# Antibody Fv mutants against BolA

The target was the BolA protein from Pseudomonadota.

Target sequence: MGMKDAIAAKLTAGLSPTHLSVTDESDRHIGHSGWREGGETHFRVDITSPAFAGKSRIERHRMVNALLAEEFARGMHALAVTARAPGE

Starting Fv, numbered sequentially along each chain: VH: QVQLVQSGAEVKKPGSSVKVSCKASGGSFSGSLISWVRQAPGQGLEYLGNILPGFGFARYNQKFKGRVTITADKSTSTAYMELSSLRSEDTAVYYCARNLFDISTLRLKDYWGQGTMVTVSS VL: DVVMTQSPLSLPVTLGQPASISCRSSQSVDENSENAQLYWFQQRPGQSPRRLIYKISDLDSGVPDRFSGSGSGTDFTLKISRVEAEDVGVYYCMQRSDTTDTFGQGTKLEIK

All structures and binding outcomes here are computed predictions, with no experiments behind them.

## The heavy-chain loops and CDR-L1

The first mutant combined heavy F101→I with light S33→E. Heavy F101 lay against target D5, A6, A9 and K10, while light S33 only grazed target H19 and L20. Incorporating both mutations was predicted to reduce affinity sharply, so the starting design remained the incumbent, the best so far. No reliable bound pose emerged. Isoleucine may have covered the target helix less well than a ring, but either mutation could have been responsible.

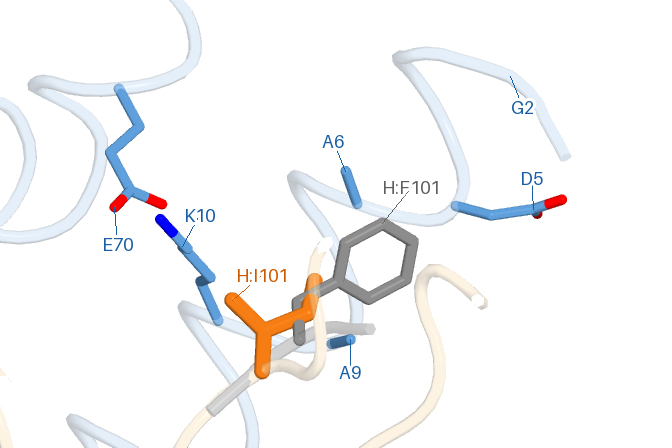
Heavy F101→I near target D5, A6, A9 and K10, with the old side chain gray, the new one orange and target residues blue. These views use one predicted model apiece and draw its polar contacts as dashes; a bond that most other predictions lack is treated as absent in the text.

Next came heavy S30→M with heavy L52→Y. The serine brushed target A66 and L67, and the leucine rested on target L67. The pair appeared to have essentially no effect on predicted binding and was not kept. The methionine hardly reached target L67, while the tyrosine met target G14, L15, S16 and A51. Light D30 and D98 gained hydrogen bonds to target H19 and T18, respectively, but the added contacts brought no net benefit.

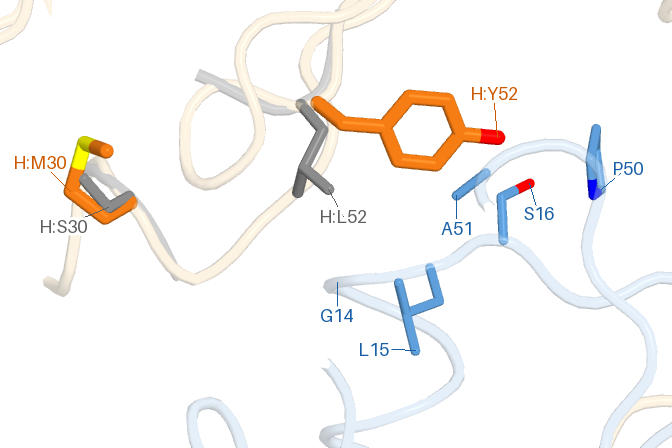
Heavy L52→Y and S30→M with target G14, L15, S16 and A51, the old binder overlaid on the new pose.

Heavy G31→V was paired with light N35→V. The glycine skimmed target A66 and L67, and the asparagine sat against target P17, hydrogen-bonding to its backbone. Together the mutations made predicted binding weaker. The pose was uncertain, and although a branched side chain might have crowded either site, the two effects could not be separated.

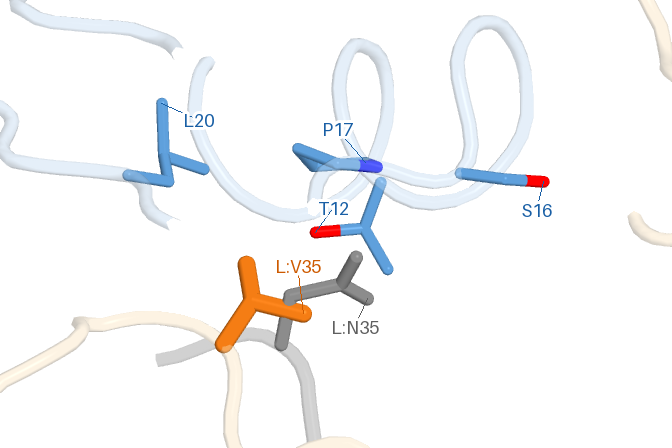
Light N35→V beside target T12, S16, P17 and L20.

Heavy F55→E replaced a ring that lay across target R62, M63 and A66. This mutant was expected to bind far less tightly than the incumbent. It could not be placed with confidence. A carboxylate was probably a poor substitute for nonpolar packing around the methionine, even with an arginine nearby.

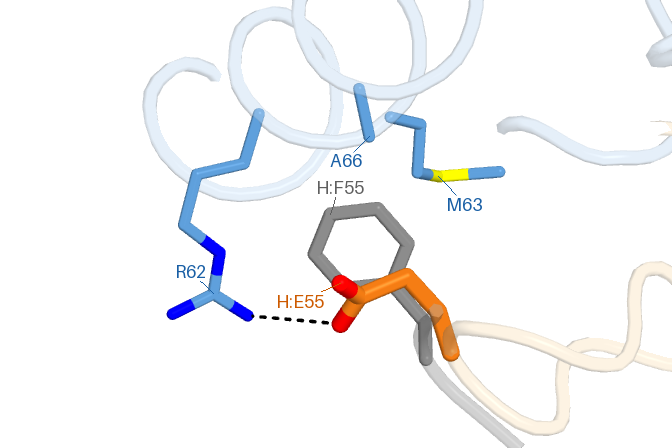
Heavy F55→E beside target R62, M63 and A66.

Light N35→G removed the side chain at target P17, where asparagine had supplied packing and a hydrogen bond. When its binding was modelled, the mutant bound less strongly than the incumbent. There was no dependable pose, but glycine plausibly offered the proline too little surface and loosened the loop.

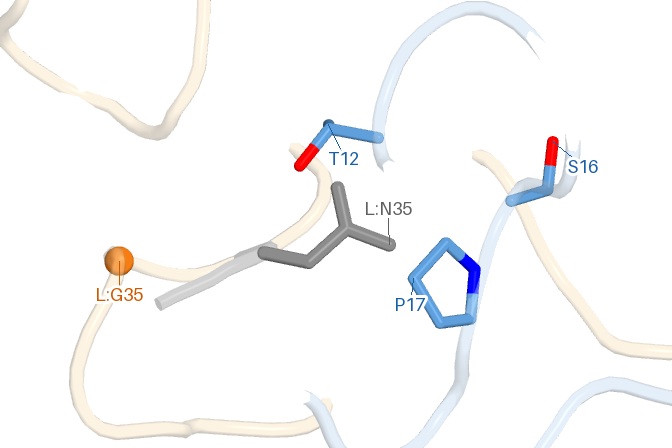
Light N35→G near target T12, S16 and P17, with the mutant overlaid on the earlier design's pose.

Heavy F57→W and R59→Y changed the residues touching target A51 and P50, respectively. Incorporating them was predicted to reduce affinity. No convincing complex resulted. Bulkier rings may have fitted poorly there, though neither mutation was tested alone.

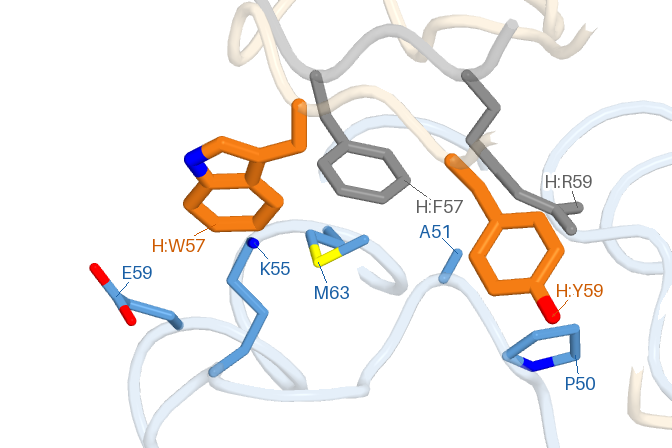
Heavy F57→W and R59→Y with target P50, A51, K55, E59 and M63.

## CDR-L1 along target P17 to L20

Light N35→A left a methyl group where the asparagine had contacted target P17 and its backbone. The mutation appeared to improve modelled binding, and this mutant became the incumbent. Alanine kept the packing against the proline without the hydrogen bond. Given the glycine result, the site seemed to prefer a small nonpolar side chain that still restrained the backbone.

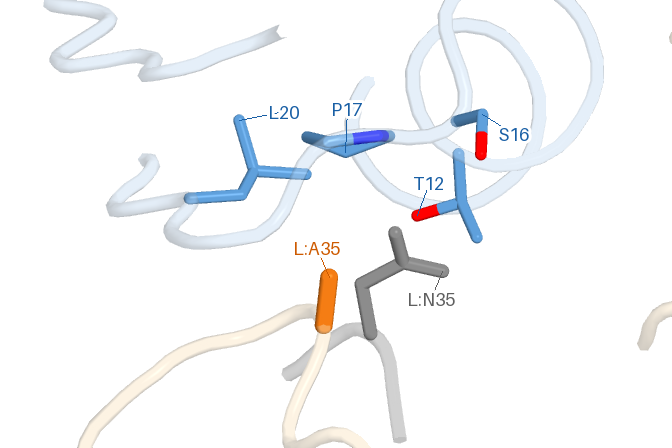
Light N35→A beside target T12, S16, P17 and L20.

Light D30→R reversed the charge of a residue that, in the new incumbent, hydrogen-bonded to target H19. It made computed binding weaker. The arginine leaned on target T18 instead, and light S33 and E34 both lost their hydrogen bonds to the backbone of target L20. The long side chain had probably shifted the loop away from that strand.

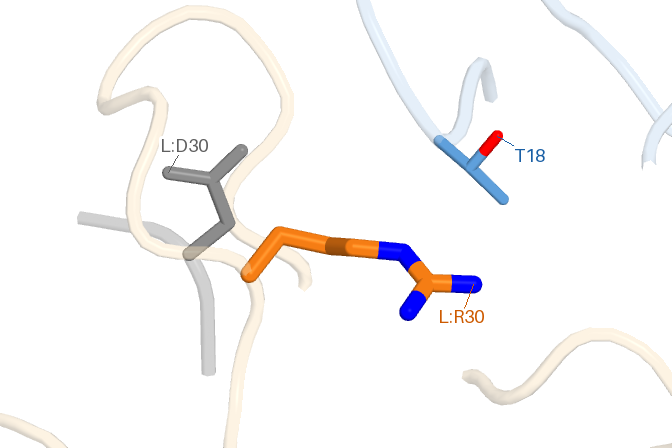
Light D30→R beside target T18, with the old binder overlaid on the new pose.

## CDR-H3 at the target's N-terminus, and the CDR1 loops

Heavy L106→N altered a residue in only marginal contact with target M1 and G2. The mutant was expected to bind more tightly than the incumbent and replaced it, carrying light A35 along. The asparagine hydrogen-bonded to target D5, and heavy L52 picked up contact with target G14. A small amide likely suited this polar end of the helix better than a leucine with little to pack against.

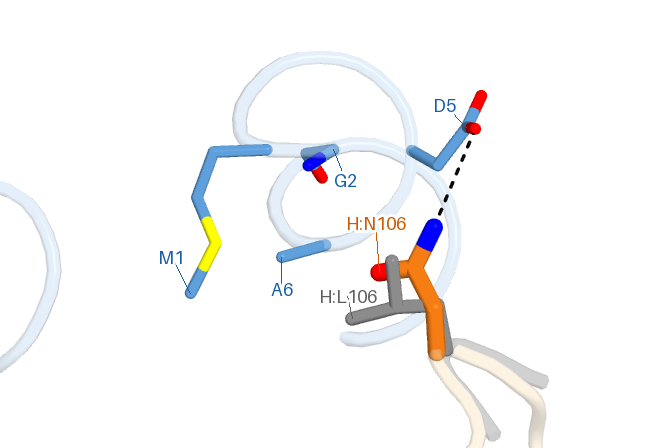
Heavy L106→N near target M1, G2, D5 and A6.

Heavy F101→Y was then combined with the reversion heavy N106→L. The phenylalanine covered target A6, A9 and K10, and the asparagine bonded to target D5. In the prediction, this mutant bound less strongly than the incumbent. Tyrosine kept the ring's contacts, whereas leucine merely grazed target M1. Since asparagine had already outperformed leucine on its own, the reversion was the likelier cause.

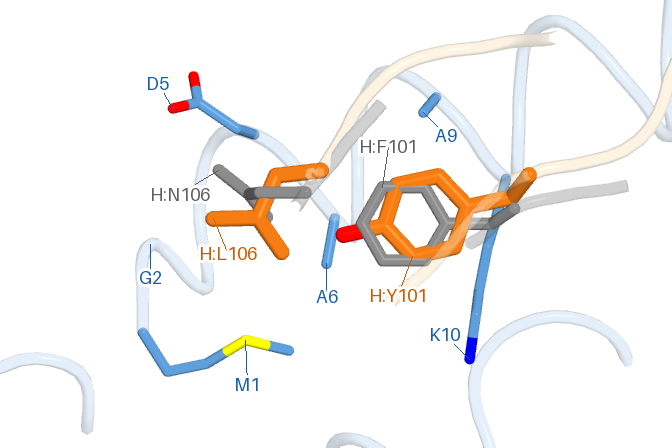
Heavy F101→Y and N106→L with target M1, D5, A6, A9 and K10.

Heavy G31→W came with light S33→Y. The glycine lightly touched target A13, G14 and L67, while the serine rested on target H19 and hydrogen-bonded to the backbone of target L20. Incorporating the two aromatics was predicted to reduce affinity greatly. Tryptophan settled against target A66 and L67, but tyrosine made no lasting contact, and light D30 lost its bond to target H19. Disruption along the strand may have outweighed the new packing, although the tryptophan could also have contributed to the loss.

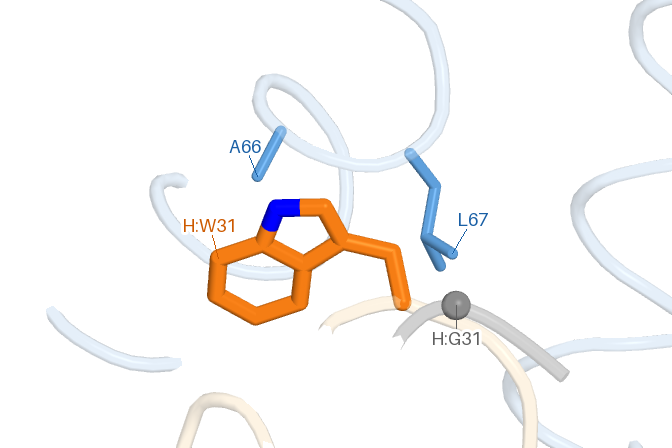
Heavy G31→W beside target A66 and L67.

Heavy F101→Y was also tried alone, adding a hydroxyl to the ring over target A6, A9 and K10. It appeared to leave predicted binding about the same, so the incumbent stayed. The ring kept its partners, heavy F55 gained contact with target L67, and light D30 lost its bond to target H19. This helix face seemed to accept either aromatic.

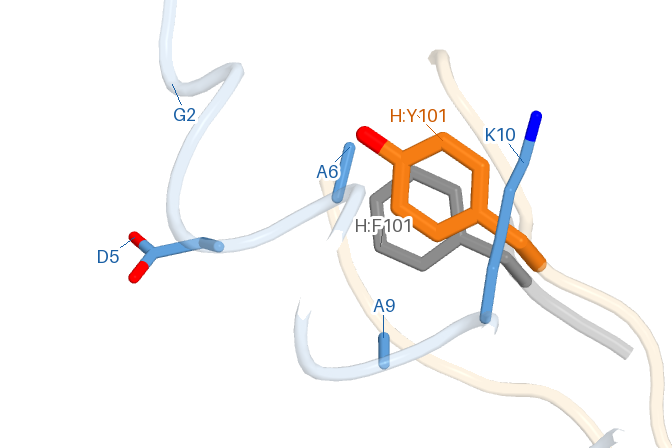
Heavy F101→Y with target G2, D5, A6, A9 and K10.

## The light chain around target S16 and L20

Light R96→S shortened a CDR-L3 residue that only just reached target S16. It made predicted binding much weaker. No trustworthy pose was obtained, and so slight a contact did not explain so large a loss. The arginine may have supported neighboring loops or contributed through its charge.

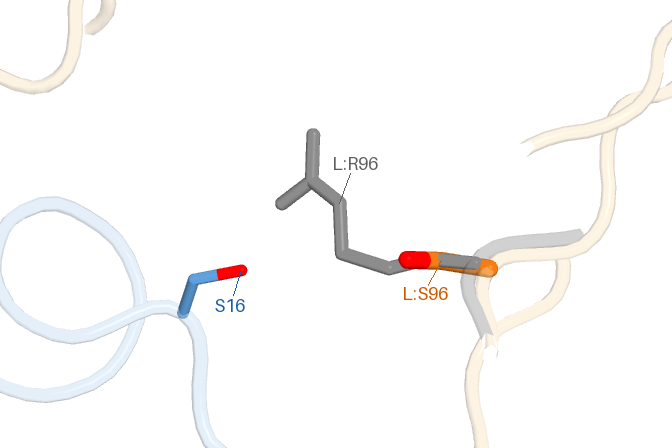
Light R96→S near target S16, with the mutant overlaid on the earlier design's pose.

Light R96→Y put a ring at the same glancing contact with target S16. The mutant was expected to bind less tightly than the incumbent. Tyrosine pressed against target S16 and light A35 reached target H19, but light D30 lost its bond to that histidine. The loss was smaller than with serine, suggesting that bulk replaced part of the arginine's role.

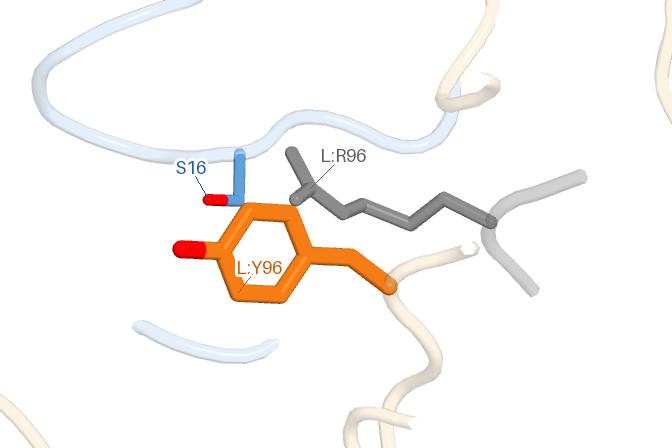
Light R96→Y beside target S16.

Light E34→M changed a residue that formed a salt bridge with target K4 and held target L20 through packing and a backbone-to-backbone hydrogen bond. As modelled, the mutant bound less strongly than the incumbent. Methionine lay along target L20, S21 and V22, but both polar interactions disappeared, as did the bond from light D30 to target H19. Broader nonpolar contact apparently could not compensate.

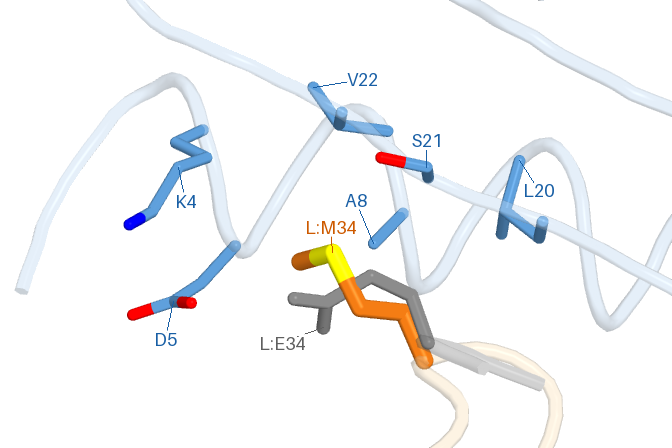
Light E34→M with target K4, L20, S21 and V22.

## CDR-H3 and the target's first helix

Heavy F101→Y was combined with heavy K109→E. The phenylalanine lay on target A6, A9 and K10, and the lysine had no persistent target contact. Incorporating both was predicted to boost affinity, making this mutant the incumbent. Tyrosine kept the same partners, and glutamate also stayed off the target. Heavy L33 and F55 gained contacts with target S16 and L67, respectively, and heavy N106 bonded to the backbone of target G2. Meanwhile, light A35 lost contact with target L20, and light Q37 lost its bond to the backbone of target P17.

Because the tyrosine alone had been neutral, the gain seemed to require heavy E109, by itself or together with the tyrosine. The charge reversal may have acted indirectly, through loop shape or overall electrostatics.

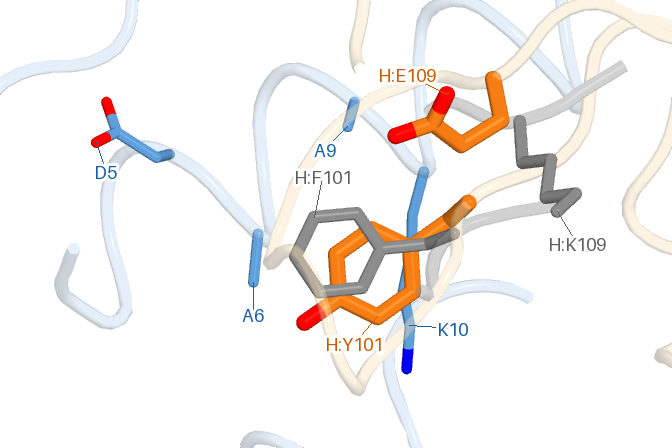
Heavy F101→Y and K109→E with target D5, A6, A9 and K10.

## The whole interface

The best design carried light N35→A and heavy F101→Y, L106→N and K109→E. It was predicted to bind far better than the start, with moderate confidence in its modelled interface.

Final sequence: VH: QVQLVQSGAEVKKPGSSVKVSCKASGGSFSGSLISWVRQAPGQGLEYLGNILPGFGFARYNQKFKGRVTITADKSTSTAYMELSSLRSEDTAVYYCARNLYDISTNRLEDYWGQGTMVTVSS VL: DVVMTQSPLSLPVTLGQPASISCRSSQSVDENSEAAQLYWFQQRPGQSPRRLIYKISDLDSGVPDRFSGSGSGTDFTLKISRVEAEDVGVYYCMQRSDTTDTFGQGTKLEIK

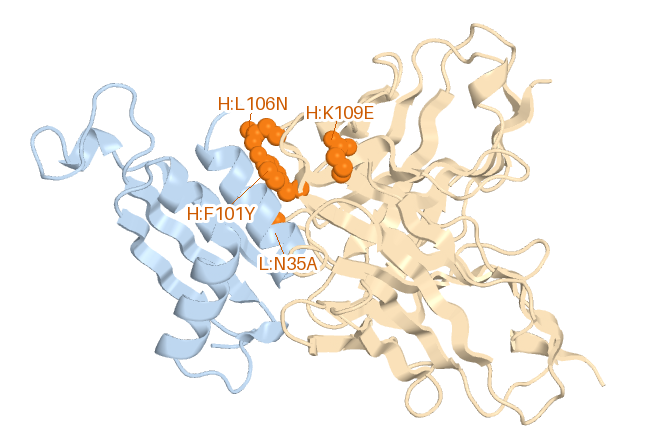
The final complex, with the target pale blue, the binder pale orange and side chains that differ from the start as orange spheres.

The predictions favored nonpolar packing from the heavy chain. Phenylalanine or tyrosine at heavy 101 covered target A6, A9 and K10, with heavy L108 farther along the helix. Heavy L52 and F55 occupied the patch formed by target G14, L15, M63 and L67, while heavy F57 and R59 covered target P50 and A51 between them. A small polar residue was preferred at heavy 106, by the target's N-terminus, as was glutamate at heavy 109 alongside heavy Y101.

On the light chain, they favored a close, hydrogen-bonded fit along target P17 to L20. That meant aspartate at light 30, serine at light 33, glutamate at light 34 to pair with target K4, and alanine at light 35. Light R96 was worth keeping despite its minimal contact.

The predictions argued against a negative charge at heavy 55, glycine at light 35, arginine at light 30, and larger rings at heavy 57 and 59 together. Extra packing generally did not pay when it came at the cost of the light chain's polar grip on the target strand.